The starting design is an 87-residue helical minibinder that lays its first two helices against a pyruvate:ferredoxin oxidoreductase core domain-containing protein from Chloroflexota.

Target sequence: MGIIASGSADPAVQEARDLLAKQGIKTDYLRIRSLPFDTEVEDFLKKHEQLVVLDINRDGQLNQLLTMTYPVYSEKTTSLAHLDGLPLNAKWVETHILSLVEVK

Starting binder: SAFMIWMEAVRLFFEVHNRFKRLLRATKDEELKEEIREAVMEPFELFGEVHREGLWRNRELAKEVLKLLEDARKRLKELKEKNERRN

Predicted structure:
Amino acid sequence: MGIIASGSADPAVQEARDLLAKQGIKTDYLRIRSLPFDTEVEDFLKKHEQLVVLDINRDGQLNQLLTMTYPVYSEKTTSLAHLDGLPLNAKWVETHILSLVEVK
Amino acid sequence: SAFMIWMEAVRLFFEVHNRFKRLLRATKDEELKEEIREAVMEPFELFGEVHREGLWRNRELAKEVLKLLEDARKRLKELKEKNERRN
């Protein structure tokens, strides 16, 4: 599973990945630092069978930009948008990723 | 202008993309799922290429993308009705 997030989500993602690894769930992680997307972004989309895009805004803006730029990968991509007004935390990220893995 | 055509193509792209994702989730028949994927393959490939390369300034390419997205929207509606008849 590949995780894509922006810089503000990075601490929560790093901790969530550690928690998931303790449960035997391995993840790969791409942190988006700038626009426009560089070629490493497409390579990351290609190499994973399942992707999650983590957004901290209502509209899922990072997911929208990725979808416009690389629409052919959208079937395997899930948008996780955190919108409850609270700081993003690792438990939230872990819980939502676990729900995607367990459905499979 | 090419920009105005492209802004309409962007709007339509997200409409088609949303319909595509919803219909795929609602569809159980694997053959029908492949028809759904085929309906968007070319328009999504061309839209992505035109966007990434900044080619929408070419008015003919922007128009082609818009037409392919319109055709995909119509095809997805047909496939949705077909899925409802099979269920």

The binder's Val10, Phe13, Phe14, Phe47 and His51 gather around the target's Met68, while Phe44, Glu45 and Arg52 follow the target from Thr69 into the loop ending at Val72. Farther along, the binder's His17, Lys21, Leu24 and Arg37 meet the target's Ser74, Glu75 and Thr77.

All structures and binding outcomes here are computed rather than measured. Each step makes one or two swaps in the working design, meaning the best binder so far.

## Step 1: His51Gln

Does His51Gln leave less predicted affinity than the starting design has? No, it gives more. On helix 2, histidine touches the target's Met68 and Thr69, whereas glutamine touches only Met68. A flexible amide may fit beside the methionine more comfortably than a rigid ring, though the contacts alone don't explain the gain. Gln51 is carried forward.

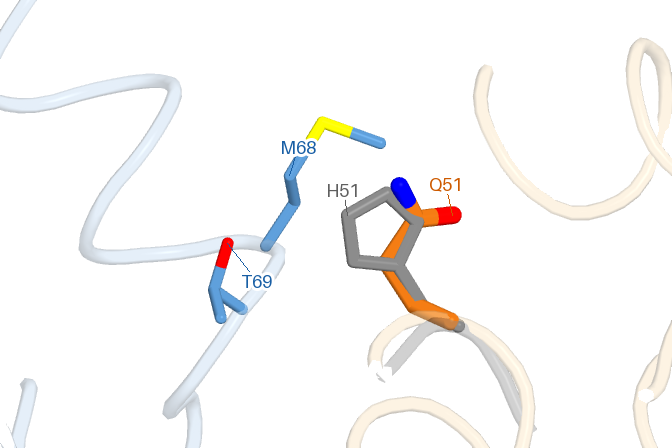
His51Gln beside target Met68 and Thr69, with the old side chain gray, the new one orange and the target's residues blue. These views use one predicted model apiece and draw its polar contacts as dashes; the text follows the consensus of the predictions, so the two can differ.

## Step 2: His17Arg and Gln51Phe

Is His17Arg with Gln51Phe better, worse or the same for predicted binding? Far worse. His17, on helix 1, rests against the target's Thr67 and hydrogen-bonds to Ser74, while Gln51 meets the target's Met68. The variant has no reliable placement. Either larger side chain could crowd the interface, but their effects can't be separated.

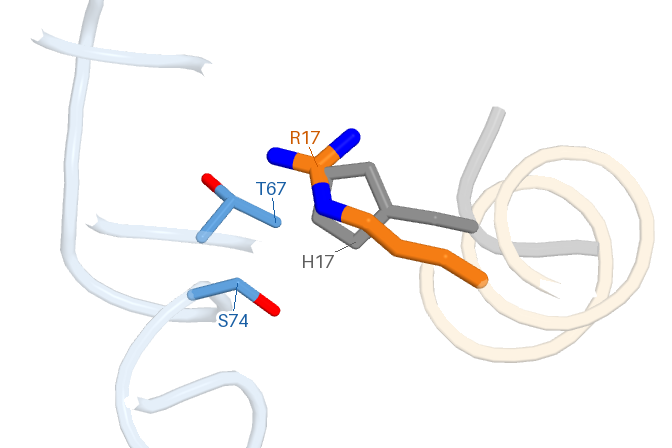
His17Arg with target Thr67 and Ser74.

## Step 3: His17Asn and Lys28Arg

Do His17Asn and Lys28Arg make a stronger binder or a weaker one? A stronger one, by prediction. Asn17 keeps the hydrogen bond to the target's Ser74 and sheds the ring's packing against Thr67 and Ser74, so a compact polar group may be enough here. Binder position 28, in a loop, makes no lasting target contact either way. Neither swap can take sole credit, and both join the working design.

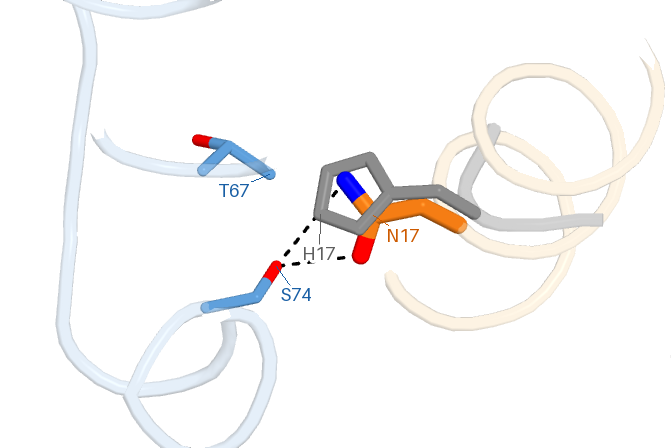
His17Asn with target Thr67 and Ser74.

## Step 4: Lys21Tyr and Arg52Phe

Does Lys21Tyr with Arg52Phe retain less predicted affinity than the working design? Yes, far less. Lys21 hydrogen-bonds to the target's backbone at Ser74 and Thr77, and Arg52 does so at Thr69. Aromatic rings are probably poor substitutes for these flexible, charged donors, and the variant finds no convincing fit.

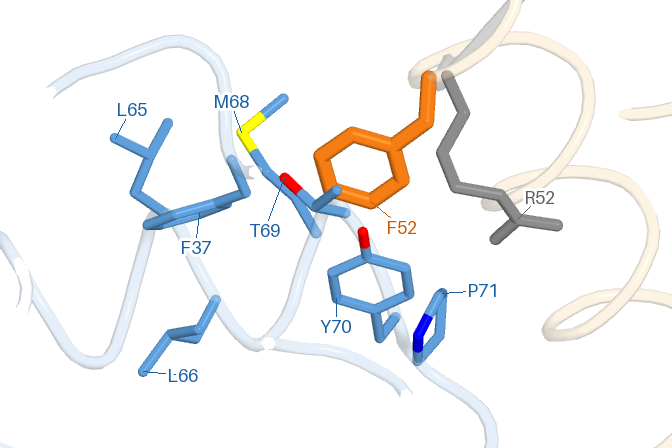
Arg52Phe laid onto the earlier design's pose, near target residues including Met68, Thr69, Tyr70 and Pro71.

## Step 5: Lys21Arg

Does Lys21Arg make modelled binding better, worse or no different? Much worse, with no dependable bound arrangement. Arginine preserves the positive charge, so charge alone seems insufficient. Its broad, flat tip may not fit where lysine's small amine reaches the target's backbone at Ser74 and Thr77.

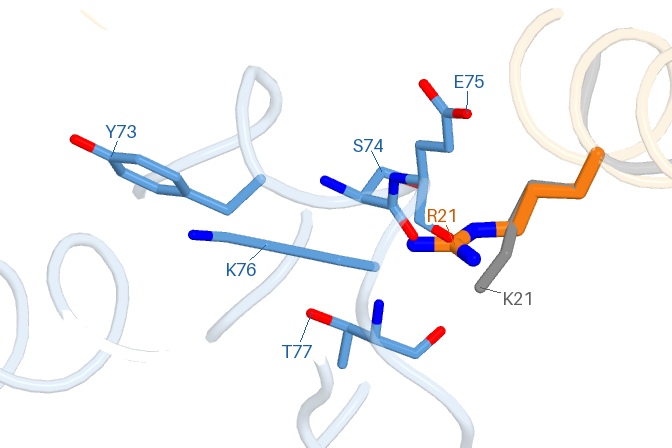
Lys21Arg overlaid on the earlier pose, beside target Tyr73 through Thr77.

## Step 6: Glu45Asp

Which describes the Glu45Asp variant, stronger or weaker? Neither; it is predicted to bind about equally. Both acids only graze the target's Val72, so shortening this helix 2 side chain appears to give up little. The working design keeps Glu45.

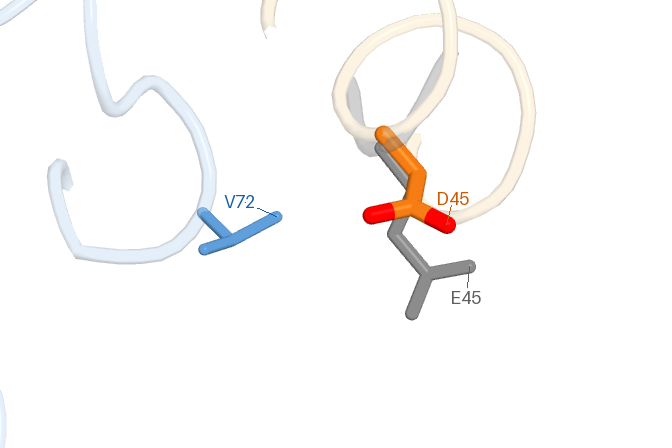
Glu45Asp next to target Val72.

## Step 7: Phe20Trp and Leu24His

Do Phe20Trp and Leu24His lower the expected affinity? Yes, sharply. In the working design, both helix 1 residues lie against the target's Glu75. Trp20 still does, but His24 hardly reaches it. The binder's Lys21 also loses its backbone hydrogen bond to target Thr77 and now leans on Ser74, suggesting that the pair disturbs a sensitive neighbour.

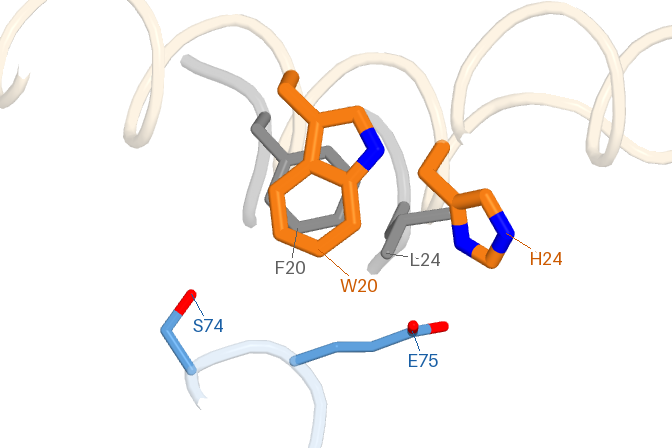
Phe20Trp and Leu24His with target Ser74 and Glu75.

## Step 8: Phe44Met and Glu45Pro

Is Phe44Met with Glu45Pro better, worse or the same? Far worse in the prediction. Met44 still meets the target's Pro71, and Pro45 sits more fully against Val72 than glutamate does, so the contacts don't explain the drop. Proline may strain helix 2, and losing the aromatic ring may also cost something.

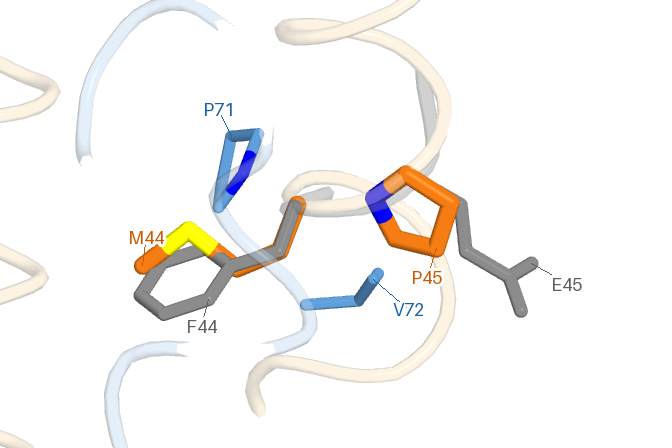
Phe44Met and Glu45Pro with target Pro71 and Val72.

## Step 9: Phe13His and Phe14Val

Do Phe13His and Phe14Val strengthen or weaken computed binding? They weaken it greatly. Phe13 spans the target's Thr67 and Pro71, but histidine keeps only Pro71. Phe14 covers the target's Gln64, Thr67 and Met68, while valine makes no consistent contact. Together the swaps likely strip away much of the nonpolar cover on this target helix.

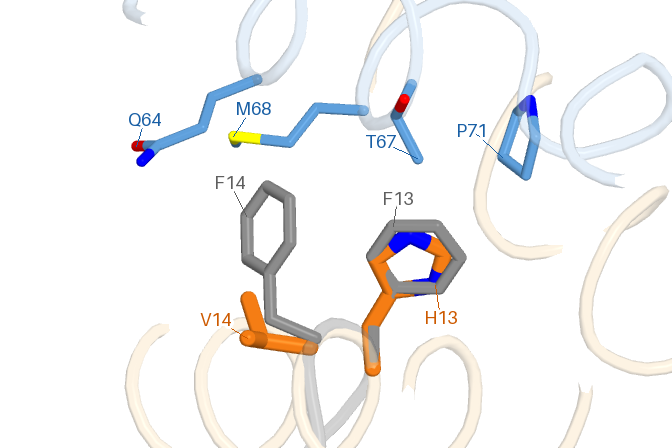
Phe13His and Phe14Val with target Gln64, Thr67, Met68 and Pro71.

## Step 10: Lys21Tyr

Does Lys21Tyr alone retain less predicted affinity? Yes, much less, and the binder can't be placed with confidence. Tyrosine presumably cannot reproduce lysine's bonds to the target backbone. This swap is enough for a loss like that in step 4, which leaves the effect of Arg52Phe unknown.

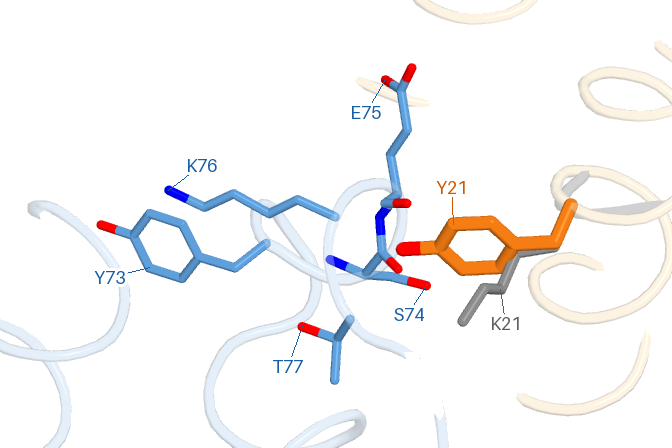
Lys21Tyr overlaid on the earlier pose, beside target Tyr73 through Thr77.

## Step 11: Phe44Val

Is modelled binding better, worse or unchanged with Phe44Val? Far worse. Phenylalanine lies against the target's Pro71, a favourable pairing of rings, and the valine variant has no trustworthy placement. Short, branched valine probably cannot cover the proline, and it is also less at home in a helix.

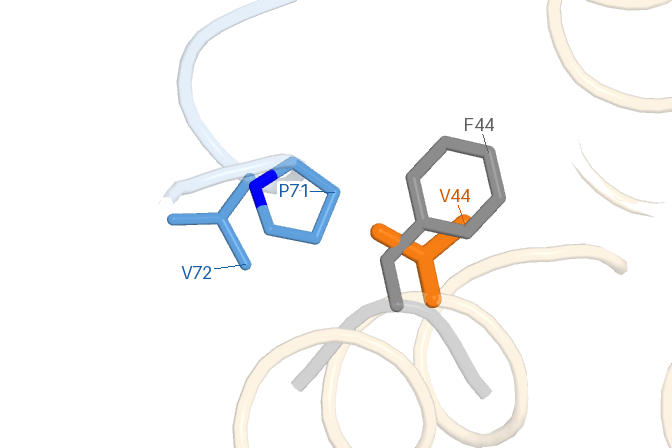
Phe44Val with target Pro71 and Val72.

## Step 12: Glu45Trp and Arg52Leu

Is the binder stronger or weaker with Glu45Trp and Arg52Leu? Much weaker, as computed, and its position becomes uncertain. Leucine cannot replace Arg52's hydrogen bond to the target's Thr69 backbone, and tryptophan adds bulk where Glu45 only brushes target Val72. Either could be responsible.

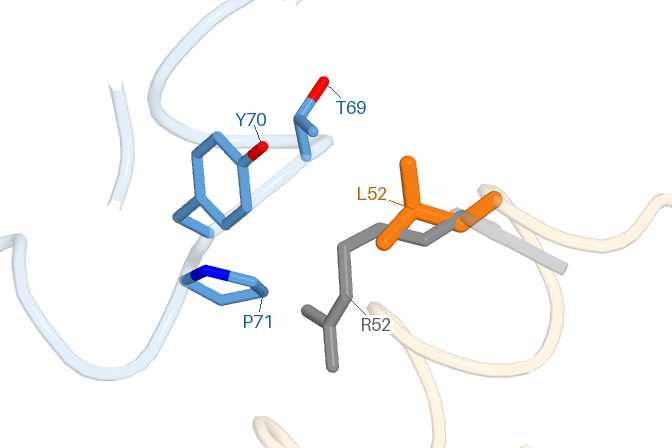
Arg52Leu with target Thr69, Tyr70 and Pro71.

## Step 13: Asn17His and Arg37Ala

Do Asn17His and Arg37Ala reduce predicted affinity? Yes, greatly, leaving no clear binding mode. Alanine removes the salt bridge from helix 2 to the target's Glu75. Histidine at 17 bonds to target Ser74 in the starting design, as asparagine does now, so the lost bridge is the likelier cause, although it isn't tested alone.

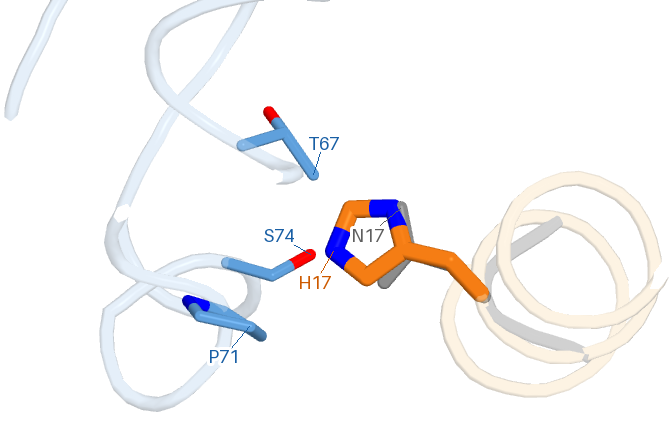
Asn17His overlaid on the earlier pose, with target Thr67, Pro71 and Ser74.

## Step 14: Phe44Lys

Is Phe44Lys better, worse or the same for expected binding? Worse. Lysine keeps contact with the target's Pro71 and adds a hydrogen bond to Ser74. Its long carbon chain may partly stand in for the ring, which would explain a milder loss than with valine, but the new bond doesn't make up the difference.

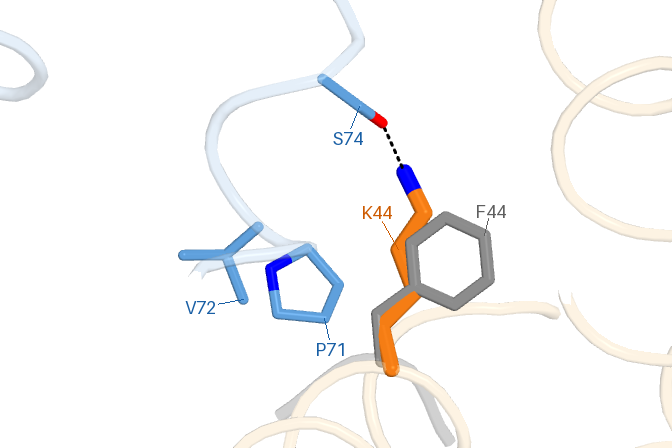
Phe44Lys with target Pro71, Val72 and Ser74.

## Step 15: Phe44Glu and Arg52Phe

Do Phe44Glu and Arg52Phe yield a stronger or weaker binder? A far weaker one in the prediction, with no credible docking. Glutamate puts a charge where a ring meets the target's Pro71, and phenylalanine's side chain cannot hydrogen-bond to the target's Thr69. Both plausibly contribute.

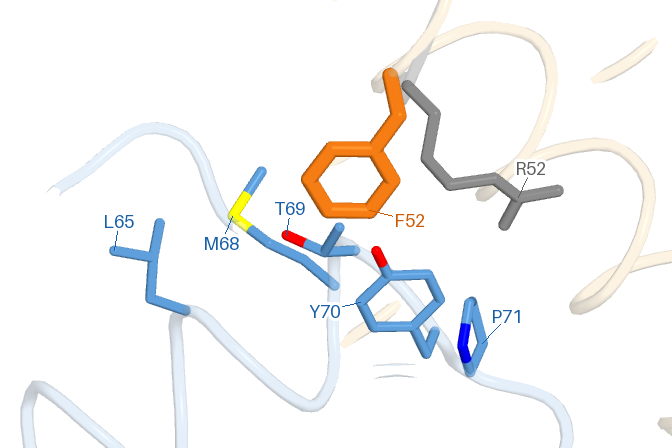
Arg52Phe overlaid on the earlier pose, with target Leu65 and Met68 through Pro71.

## Step 16: Phe20Lys and Phe44Trp

Does Phe20Lys with Phe44Trp retain less computed affinity? Yes, far less. Lys20 only skims the target's Ser74 and Glu75, losing phenylalanine's close fit on Glu75, while Trp44 extends from target Pro71 to Val72. Meanwhile, the binder's Asn17 and Lys21 lose their hydrogen bonds to the target. The pair may nudge helix 1 out of alignment.

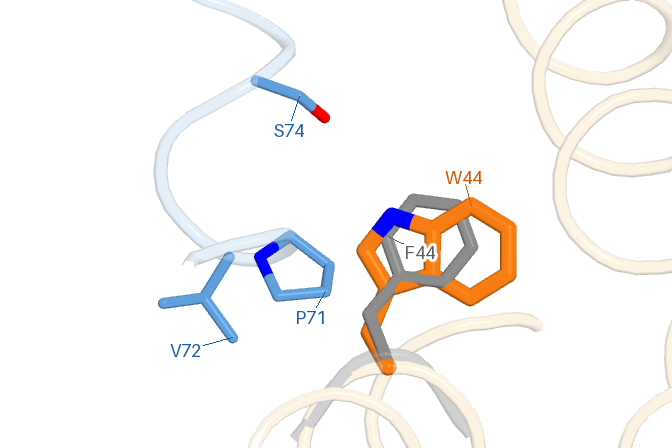
Phe44Trp with target Pro71, Val72 and Ser74.

## Step 17: Leu24Ile and Glu60Lys

Is predicted binding better, worse or the same with Leu24Ile and Glu60Lys? Better. Isoleucine rests on the target's Glu75 as leucine does, and position 60, on binder helix 3, has no persistent target contact before or after. The binder's Phe14 even loses touch with target Thr67. These contacts don't explain the gain, which could reflect shape or charge. Both swaps enter the working design, its first change since step 3.

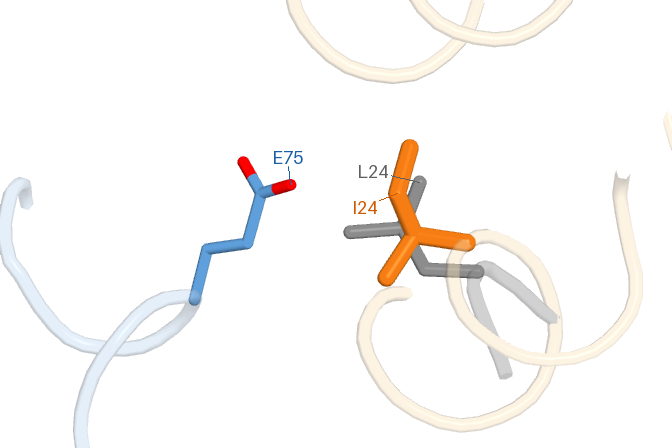
Leu24Ile beside target Glu75.

## Step 18: Lys21Phe

Which describes the Lys21Phe variant, stronger or weaker? Much weaker, as modelled, with no well-defined placement. Phenylalanine's ring has no donor for the target's backbone at Ser74 and Thr77. With the arginine and tyrosine results, this points to a specific need for lysine's slim reach and amine tip.

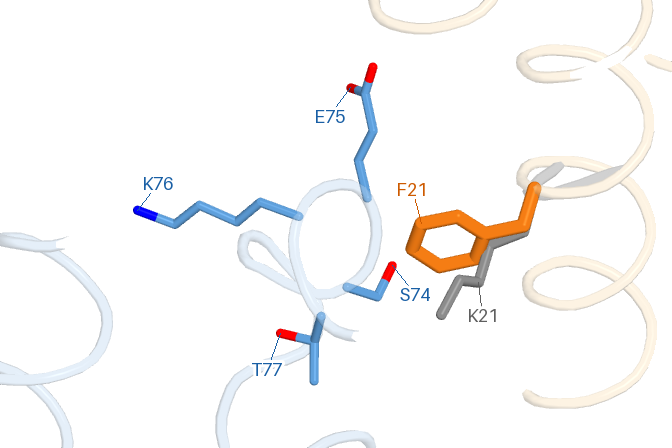
Lys21Phe overlaid on the earlier pose, beside target Ser74 through Thr77.

## Step 19: Glu30Pro

Does Glu30Pro retain less predicted affinity? No, about the same. Neither residue steadily engages the target, and position 30 lies near the start of binder helix 2, where proline is usually easier to accommodate. The working design keeps Glu30.

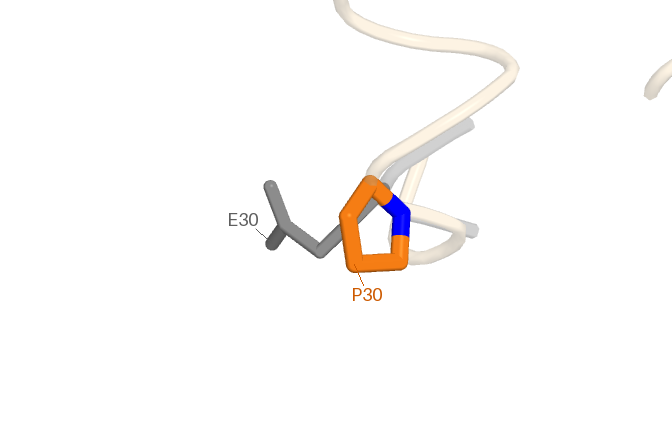
Glu30Pro, with no target residue near enough to draw.

## What this target wants

The best design overall comes from step 17 and carries His17Asn, Leu24Ile, Lys28Arg, His51Gln and Glu60Lys. It is predicted to bind far better than the start, with a confidently modelled interface.

Final binder: SAFMIWMEAVRLFFEVNNRFKRLIRATRDEELKEEIREAVMEPFELFGEVQREGLWRNRKLAKEVLKLLEDARKRLKELKEKNERRN

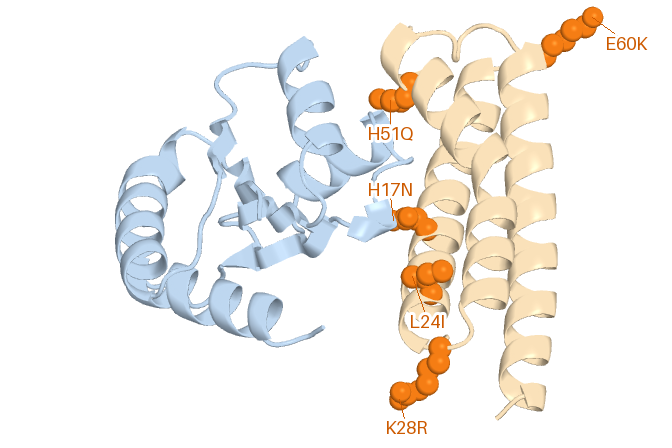
The final complex, with the target pale blue, the binder pale orange and side chains that differ from the start as orange spheres.

The predictions favor a nonpolar patch over the target's Met68 and Pro71, supplied by the binder's Val10, Phe13, Phe14, Phe44 and Phe47. Phenylalanine is preferred to valine or lysine at 44, and glutamine to histidine at 51.

They also favor well-placed polar groups around that patch. The clearest case is the binder's Lys21, which bonds to the target's backbone at Ser74 and Thr77 and accepts none of the replacements tried. Paired swaps give less direct support for a compact Asn17 at target Ser74, Arg52 at the target's Thr69 backbone, and Arg37 bridging to target Glu75, with the binder's nonpolar Phe20 and Ile24 alongside.

The predictions argue against shrinking the central aromatics or trading hydrogen-bond donors for bulky rings. Glu45Asp and Glu30Pro suggest some freedom at the edge of the interface and beyond it, but within it even a swap as mild as lysine to arginine can carry a large predicted cost.